User: The target is the small ribosomal subunit protein bS6 from Hyphomicrobiales, possibly just one domain of it.

Target sequence: MPLYEHVYLARQDITNQQVESITKSIEDTVKDEGGSIDRIEYWGLRQLAYKIKKNRKAHYTMMNINASSETLKKVERQISLNENILRHISIKVDKFEDGPSLMMNSRSTESSE

Starting minibinder, 63 residues: GEEEEEEREREFRRAMREIQRFLPRRGRPISRYERERLIEALGALSPEALRELLREIRREDEQ

A model of the two together, with the target as the first chain:
């Protein structure tokens, strides 16, 4: 089953709890379709190089998704309908990285909470 | 202003679509460097920088 590194950016003005709810919703969709989640990393509220829909920062979340391409299409459609998500990318990979991403070392702790 | 932000968003999405369409068709898997640059592009690279990344990826594949 294909492996994807999925990253999404959420609006600056939502809480960490709202981010967790978005992540849970995506996880549920993947699992309901027979896929699995290998790892979830919250990379923090991070500065953008330029404003995106009036946001100067965004909440970054990474999800390692093991799912069919059909399941990923459903996830991406779900994301496109969520007004709190600014951008996303899913990158097909041959293997997931072991251990935490480098982004976890530089994570911002400034959240709306 | 807002018209410039919308144009930048369209340029970004076009460049990202080209990269994501191209990568699975080339003869080698995505490298860690390429993956990290694409993730960085979501909020830290301009559309111009993203297009330069695409040119680098295509150039390496042609050689």
């Amino acid at each position: 089953m294909p492996l994807y590194e999925h990253v999404y950016l959420a609006r600056q003005d939502i809480t960490n709890q709202q981010v967790e709810s978005i992540t849970k919703s995506i996880e549920d969709t993947v699992k309901d379709e027979g896929g699995s989640i290998d790892r979830i990393e919250y990379w923090g509220l991070r500065q953008l190089a330029y404003k995106i829909k009036k946001n100067r920062k965004a909440h970054y979340t990474m999800m390692n998704i093991n799912a069919s391409s059909e399941t990923l299409k459903k996830v991406e459609r779900q994301i496109s309908l969520n007004e709190n998500i600014l951008r996303h990318i899913s990158i097909k990979v041959d293997k997931f990285e072991d251990g935490p991403s480098l982004m976890m070392n530089s994570r911002s702790t400034e959240s709306s909470e | 202003g807002e018209e410039e932000e919308e144009e930048r968003e369209r340029e970004f999405r076009r460049a990202m679509r080209e990269i994501q369409r191209f990568l699975p068709r080339r003869g080698r898997p995505i490298s860690r460097y390429e993956r990290e640059r694409l993730i960085e592009a979501l909020g830290a690279l301009s559309p111009e920088a993203l297009r330069e990344l695409l040119r680098e990826i295509r150039r390496e594949d042609e050689q």

What site does the binder cover?

Expert: It covers a face of the target's strands and the neighbouring loops. Every structure and binding outcome here comes from computation, not experiment.

The binder has three helices. Met16 in helix 1, Ile30 in the following loop, and Leu38, Ile39 and Leu42 in helix 2 cover a hydrophobic patch formed by target Val7, Leu9, Trp43, Ile89 and Ile91. Around it, binder Glu9 pairs with target Arg87, while binder Arg32 and Arg35 pair with target glutamates.

User: In the binder, Phe12 rests against target Arg87, and Gly43 shares a backbone hydrogen bond with target Ala49. Is a design with Phe12 to Tyr and Gly43 to Tyr expected to keep, gain or lose binding?

Expert: It is likely to lose a great deal, and no reliable bound arrangement emerges. Glycine lets backbones approach closely, so a bulky ring there may push helix 2 away, though the added hydroxyl at position 12 could also matter. The starting design remains the parent, the best so far and the basis for further mutations.

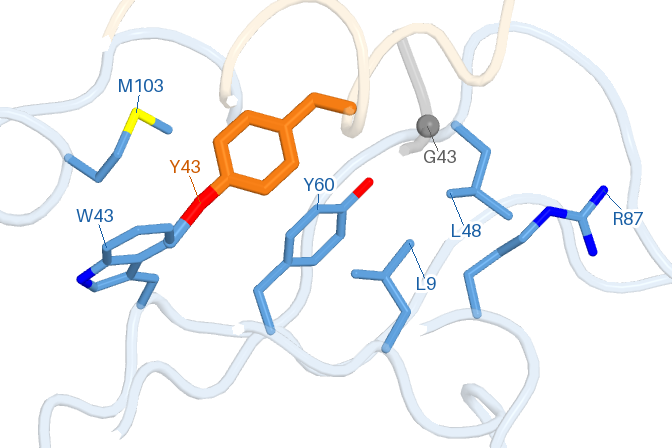
Gly43 to Tyr, with the old residue in gray, the new in orange, and target residues including Trp43, Leu48 and Tyr60 in blue. These views use one predicted model apiece and draw its polar contacts as dashes; the text follows the consensus of the predictions, so the two can differ.

User: Glu36 in helix 2 grazes target Leu102, and Glu48 in helix 3 has no lasting contact. What are Glu36 to Arg and Glu48 to Ala likely to do to binding?

Expert: Likely enhance it greatly, and this design becomes the parent. Arg36 still only grazes target Leu102, and Ala48 stays clear. Binder Leu38 gains packing against target Ile89, while binder Arg35 loses packing against target Glu97. Removing negative charge near that acidic residue may help, but the contacts do not explain so large a gain.

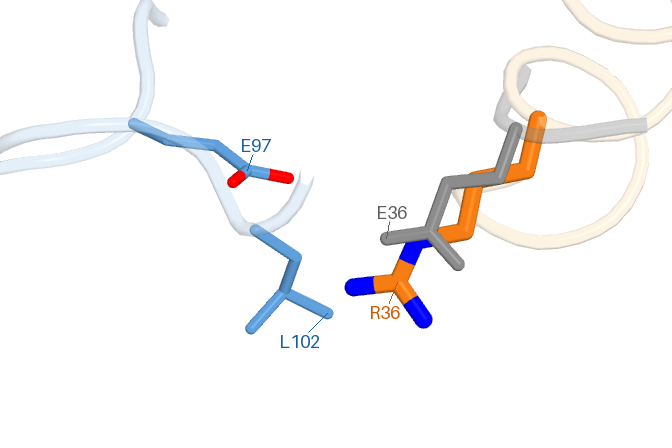
Glu36 to Arg, with target Glu97 and Leu102.

User: Leu23 in helix 1 has no regular partner, and the backbone of Leu45, in the loop after helix 2, bonds to target Tyr50. Do Leu23 to Arg and Leu45 to Ala undermine what the parent does well?

Expert: Yes, predicted binding falls sharply, and the binder cannot be placed with confidence. Either leucine might support the binder's own fold.

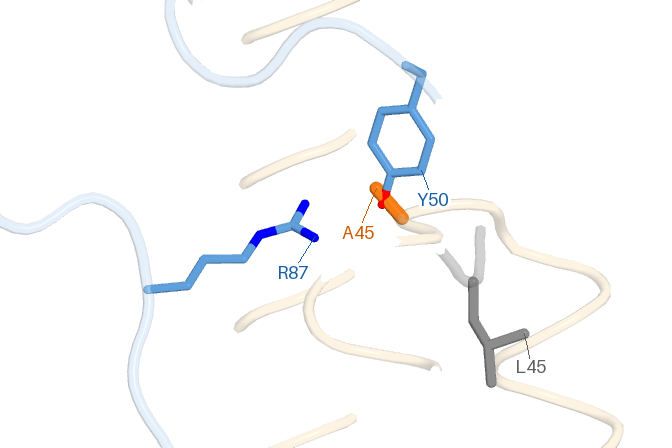
Leu45 to Ala, overlaid on the parent's pose, with target Tyr50 and Arg87.

User: Gln20 in helix 1 hydrogen-bonds to the backbone of target Ser90. Should Gln20 to Arg, together with Leu23 to Arg, keep, gain or lose binding?

Expert: A large loss is predicted, with no dependable pose. Two more arginines one turn apart may crowd an already positive stretch of helix.

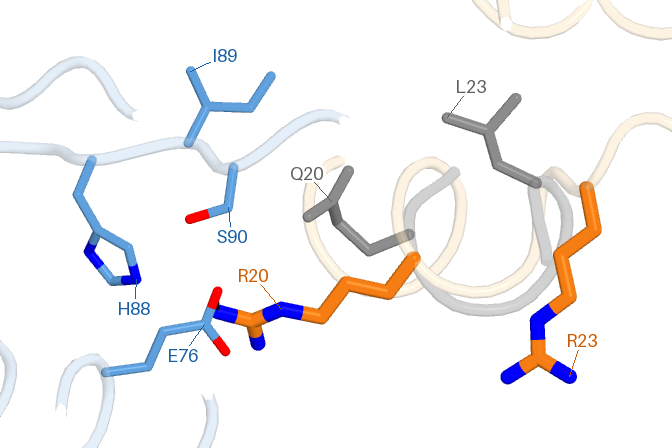
Gln20 to Arg and Leu23 to Arg, with target Glu76, His88, Ile89 and Ser90.

User: Glu2, early in helix 1, lies against target Lys54 and forms a salt bridge with it. What are Glu2 to Phe and Gln20 to Glu likely to do?

Expert: Likely diminish binding severely. Phe2 finds no steady partner, and Glu20 gives up the bond to target Ser90 and sits near target Glu76. Binder Ile39 and Leu42 also lose some packing. Removing an attraction while adding a repulsion plausibly explains the drop.

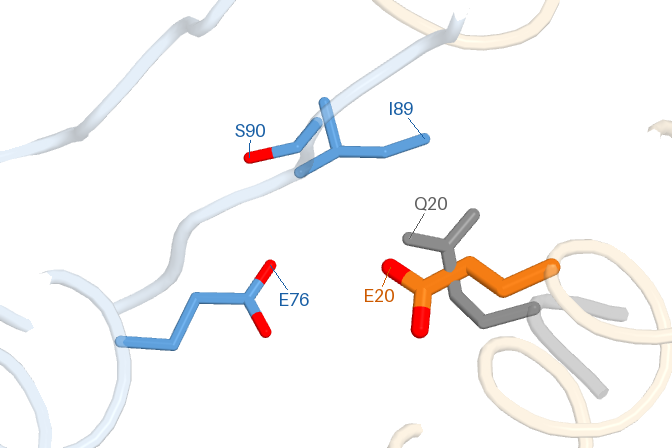
Gln20 to Glu, with target Glu76, Ile89 and Ser90.

User: Do Gln20 to Arg and Leu45 to Ala, at the positions bonding to target Ser90 and Tyr50, undermine the parent?

Expert: Yes, modelled binding is far weaker. Arg20 merely brushes target Glu76, while Ala45 keeps its backbone bond. The binder's Glu2 salt bridge disappears, along with some packing by its Arg35 and Leu38, suggesting a shift that either mutation could cause.

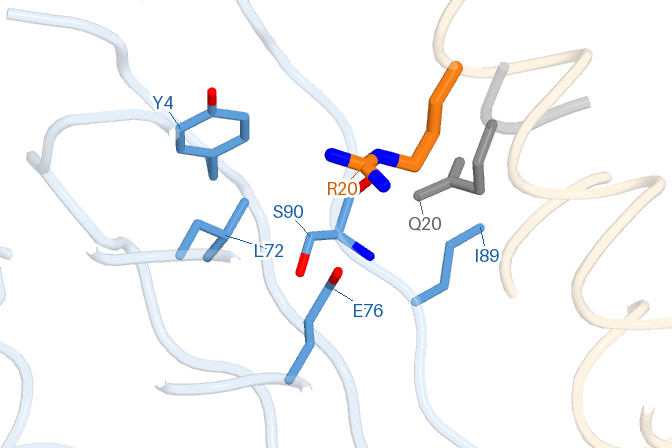
Gln20 to Arg, with target Tyr4, Leu72, Glu76, Ile89 and Ser90.

User: Glu9 forms a salt bridge with target Arg87, and Ile30 lies against target Ile91. Is binding expected to hold, rise or fall with Glu9 to Lys and Ile30 to Gln?

Expert: It is expected to fall steeply, leaving no trustworthy pose. Lysine would face a like charge, and glutamine would bring a polar group to a hydrophobic contact, so both may contribute.

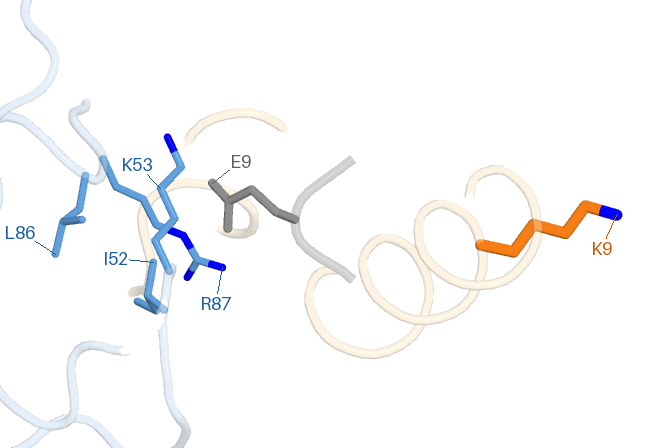
Glu9 to Lys, overlaid on the parent's pose, with target Lys53 and Arg87.

User: Ser46, in the second loop, lightly touches target Tyr50. What is Ser46 to Ala likely to do alongside Glu9 to Tyr?

Expert: Likely diminish binding greatly, again without a settled placement. Both replacements of Glu9 remove the charge that pairs with target Arg87, which suggests that this bridge matters, though neither appears alone.

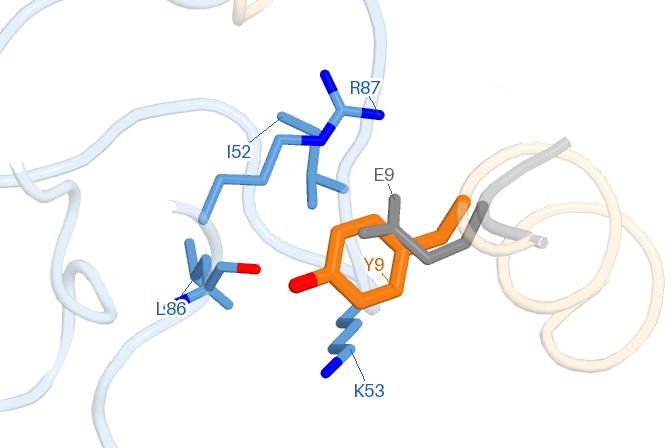
Glu9 to Tyr, overlaid on the parent's pose, with target Lys53 and Arg87.

User: Pro24 in helix 1 and Asp61 in helix 3 lack steady contacts, and Ala44 in helix 2 skims target Ala49. Do Pro24 to Glu, Ala44 to Glu and Asp61 to Ala undermine the parent?

Expert: No, they build on it with better predicted binding, and all three carry forward. Glu24 just reaches target Lys73, and Glu44 skims target Gln47 and Ala49. Binder Arg8 gains a bond to the backbone of target Lys51, and binder Pro29 settles against target Lys92 and Val93. Replacing proline may steady the helix while offering a complementary charge, but the credit cannot be divided.

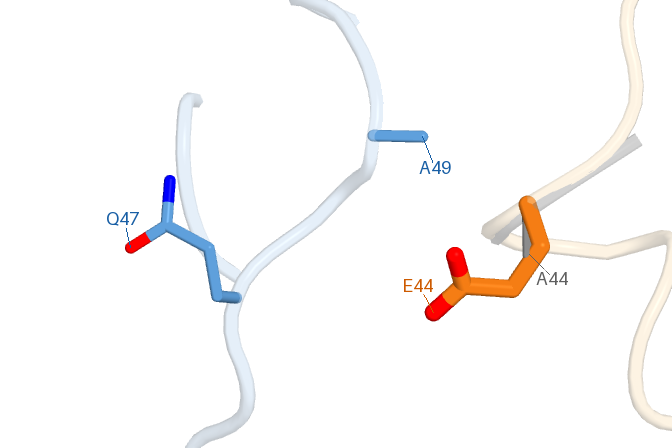
Ala44 to Glu, with target Gln47 and Ala49.

User: Arg14 in helix 1 has no regular target contact, and Leu45 still bonds to target Tyr50. Should Arg14 to Glu with Leu45 to Ala keep, gain or lose binding?

Expert: A heavy loss is likely. Glu14 stays unengaged, and the Ala45 backbone bonds to target Arg87 instead. Some contacts appear elsewhere, but the binder's Arg8 bond and part of its Pro29 packing go. Leucine's bulk may help position the loop.

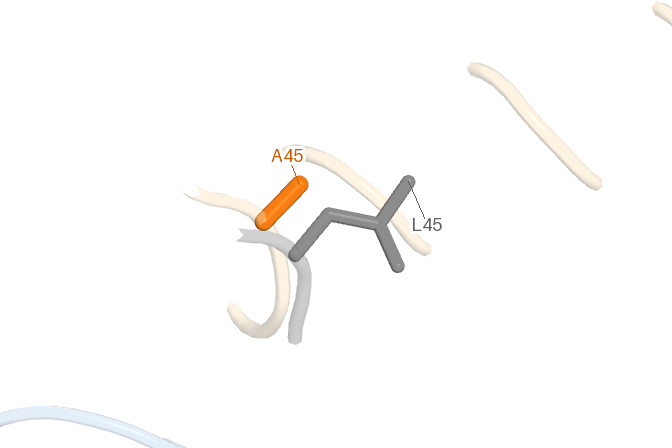
Leu45 to Ala, with no target residue near enough to draw.

User: Ile19 in helix 1 makes no lasting contact, and Gln20 bonds to target Ser90. What are Ile19 to Val and Gln20 to Arg likely to do?

Expert: Likely enhance binding, making this the new parent. Val19 lightly touches target Ile89, and Arg20 hydrogen-bonds to both the backbone and side chain of target His88. Arg20 also appears in much poorer designs, so context seems to matter. The smaller valine, or the mutations already carried forward, may let it fit.

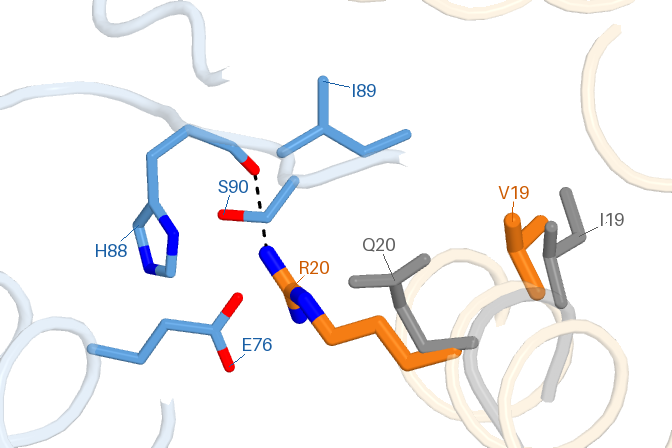
Ile19 to Val and Gln20 to Arg, with target Glu76, His88, Ile89 and Ser90.

User: Arg13 in helix 1 sits near the like charge of target Lys53, and Leu23 now grazes target Ser90 and Ile91. Do Arg13 to Gln and Leu23 to Arg undermine this parent?

Expert: Yes, by a wide predicted margin. Gln13 has no steady partner, and Arg23 bonds to the backbone of target Lys92. Binder Glu44 and Pro47 gain contacts, but its Met16 packing and the bonds from its Arg8 and Arg20 to the target backbone vanish. Accommodating Arg23 may displace helix 1.

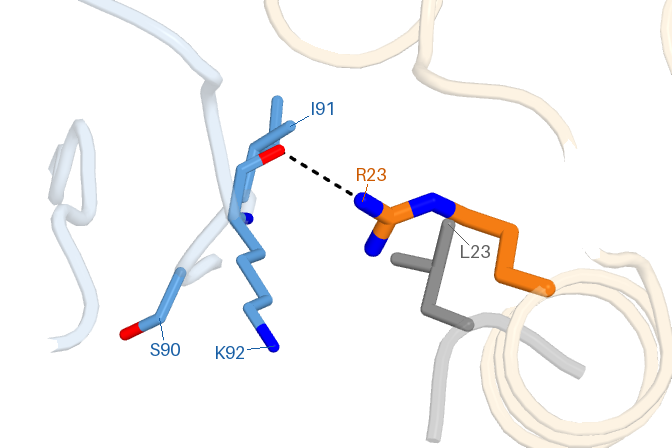
Leu23 to Arg, with target Ser90, Ile91 and Lys92.

User: Tyr33 in helix 2 has no consistent contact. Is Tyr33 to Arg with Leu23 to Arg expected to keep, gain or lose binding?

Expert: It is expected to lose substantially. Arg33 stays free, and Arg23 only brushes target Ser90 and Lys92. Binder Glu2 releases target Lys54 and the binder's Arg8 bond goes, again suggesting a disturbed helix 1.

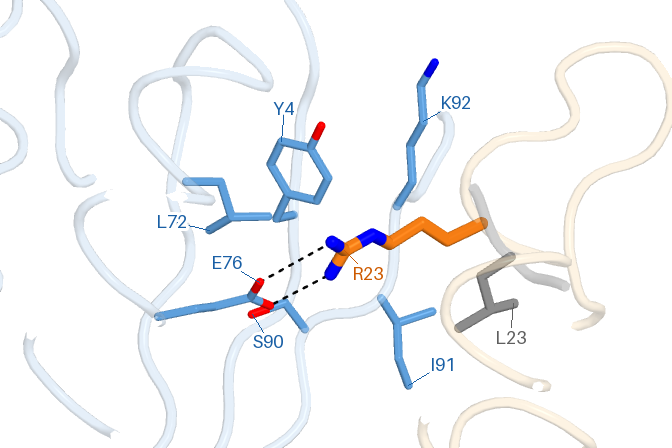
Leu23 to Arg, with target residues including Glu76, Ser90 and Lys92.

User: Arg25 in helix 1 also lacks a target partner. What is Arg25 to Glu likely to do with Leu23 to Arg and Leu45 to Ala?

Expert: Likely diminish binding sharply. Arg23 nestles against target Tyr4, Leu72 and Ser90, bonds to that serine's backbone and forms a salt bridge with target Glu76. Glu25 stays free, and Ala45 keeps its bond. Yet the binder's Glu2 and Arg8 interactions are lost again, so local gains may come at a greater cost elsewhere.

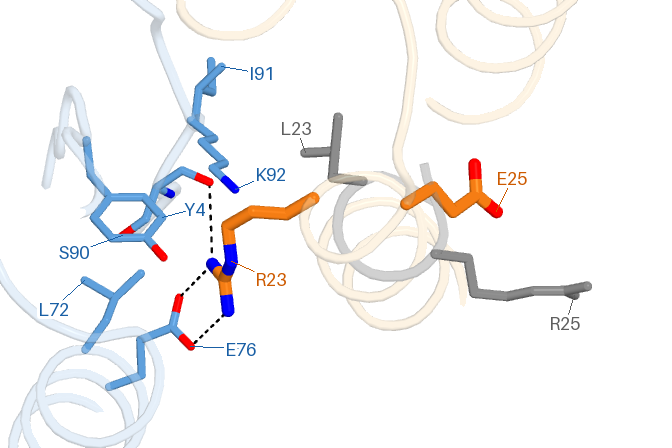
Leu23 to Arg and Arg25 to Glu, with target Tyr4, Leu72, Glu76 and Ser90.

User: Neither Arg26 in helix 1 nor Glu52 in helix 3 steadily touches the target. Do Arg26 to Leu, Glu52 to Ala and Leu23 to Arg undermine the parent?

Expert: Yes, computed binding is far poorer. The pose is too uncertain for contacts to explain why.

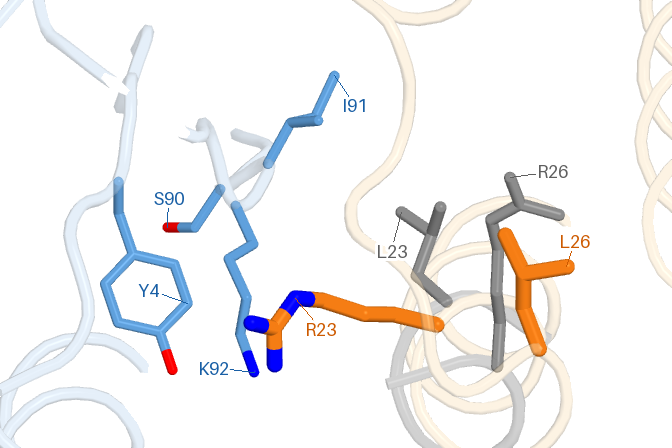
Leu23 to Arg and Arg26 to Leu, overlaid on the parent's pose, with target Tyr4, Ser90, Ile91 and Lys92.

User: With Arg26 left alone, should Leu23 to Arg and Glu52 to Ala keep, gain or lose binding?

Expert: A large loss is still predicted. Arg23 skims target Ile91 and Lys92, and Ala52 stays clear. Binder Arg20 and Glu44 gain salt bridges to target Glu76 and Arg46, respectively, which apparently cannot offset losing the binder's Glu2 and Arg8 interactions.

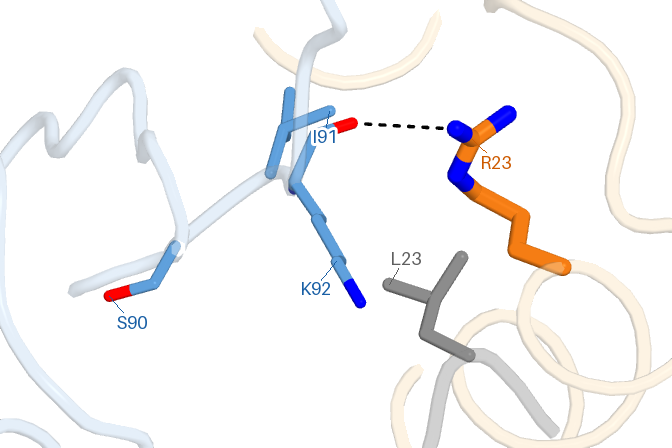
Leu23 to Arg, with target Ser90, Ile91 and Lys92.

User: Arg13 lies near target Lys53, and Arg51 in helix 3 has no steady contact. What are Arg13 to Gln and Arg51 to Ala likely to do?

Expert: Likely next to nothing, so the parent stays. Gln13 escapes the like charge and brushes target Leu86 and Arg87, while Ala51 remains unengaged. This tolerance points to Arg23 as the likelier problem in the earlier design containing Gln13.

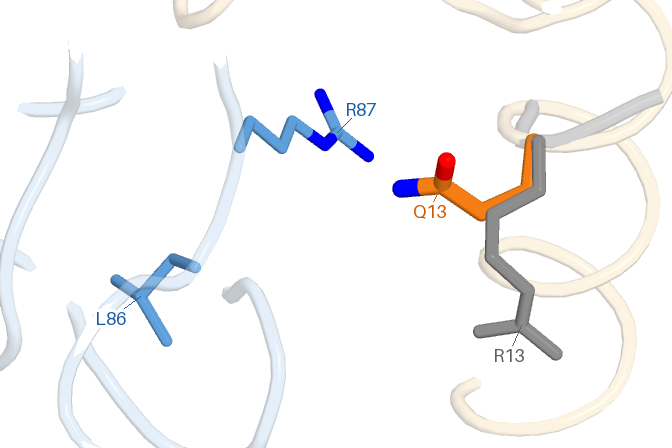
Arg13 to Gln, with target Leu86 and Arg87.

User: Binder Glu3 in helix 1 and Ala49 in helix 3 have no lasting contacts. Do Glu3 to Ser and Ala49 to Glu undermine the parent?

Expert: No, the design keeps pace in predicted binding, without replacing it. Neither new residue engages the target, which probably explains the tolerance. Binder Glu5 gains contact with target Lys53, while binder Glu2 loses packing against target Lys54.

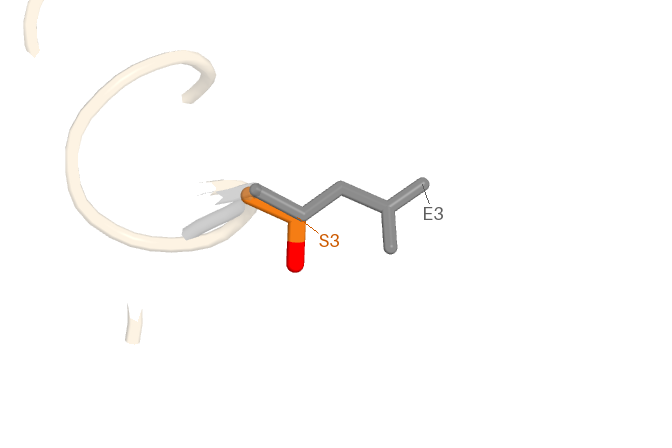
Glu3 to Ser, with no target residue near enough to draw.

User: Leu23 grazes target Ser90 and Ile91, and Leu45 bonds to target Tyr50. On this parent, should Leu23 to Arg with Leu45 to Ala keep, gain or lose binding?

Expert: It is likely to lose heavily, with no reliable pose. The intervening improvements do not appear to compensate for whatever support these leucines provide.

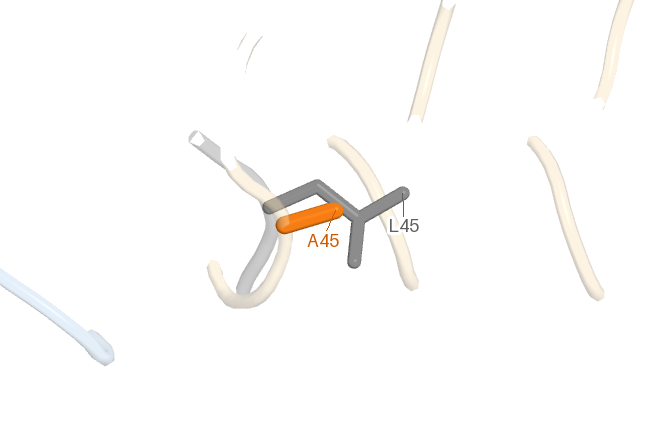
Leu45 to Ala, shown with no target residue in range.

User: Which design is best overall?

Expert: The strongest predicted binder carries Ile19 to Val, Gln20 to Arg, Pro24 to Glu, Glu36 to Arg, Ala44 to Glu, Glu48 to Ala and Asp61 to Ala. It ranks far above the start, with a confidently modelled interface.

Final sequence: GEEEEEEREREFRRAMREVRRFLERRGRPISRYERRRLIEALGELSPAALRELLREIRREAEQ

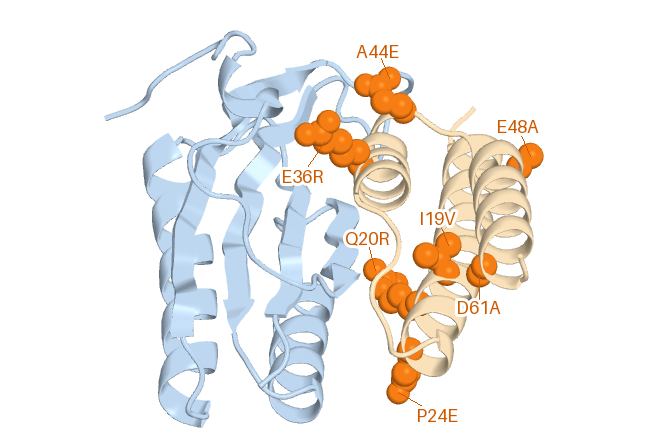
The whole final complex, with the target in pale blue, the binder in pale orange and side chains that differ from the start as orange spheres.

User: What does this target want from a binder?

Expert: The predictions favor a hydrophobic centre, with binder Met16, Ile30, Leu38, Ile39 and Leu42 covering target Val7, Leu9, Trp43, Ile89 and Ile91. Around it they favor complementary charges: binder Glu2, Glu9 and Glu24 opposite target Lys54, Arg87 and Lys73, respectively, and binder Arg32 and Arg35 at target Glu97, with Arg35 also reaching target Glu5.

They also favor hydrogen bonds from binder Arg8 to target Lys51 and, with Val19 beside it, from binder Arg20 to target His88. Keeping binder Phe12 against target Arg87, and a small Gly43 and bulky Leu45 beside the target's Ala49 and Tyr50, looks safest.

On the binder, they argue against arginine at 23, alanine at 45, an acid at 20, a large ring at 43 and losing the acid at 9. Each warning is an inference from combined mutations. Above all, the predictions favor keeping helix 1 engaged along its length over adding contacts at one spot.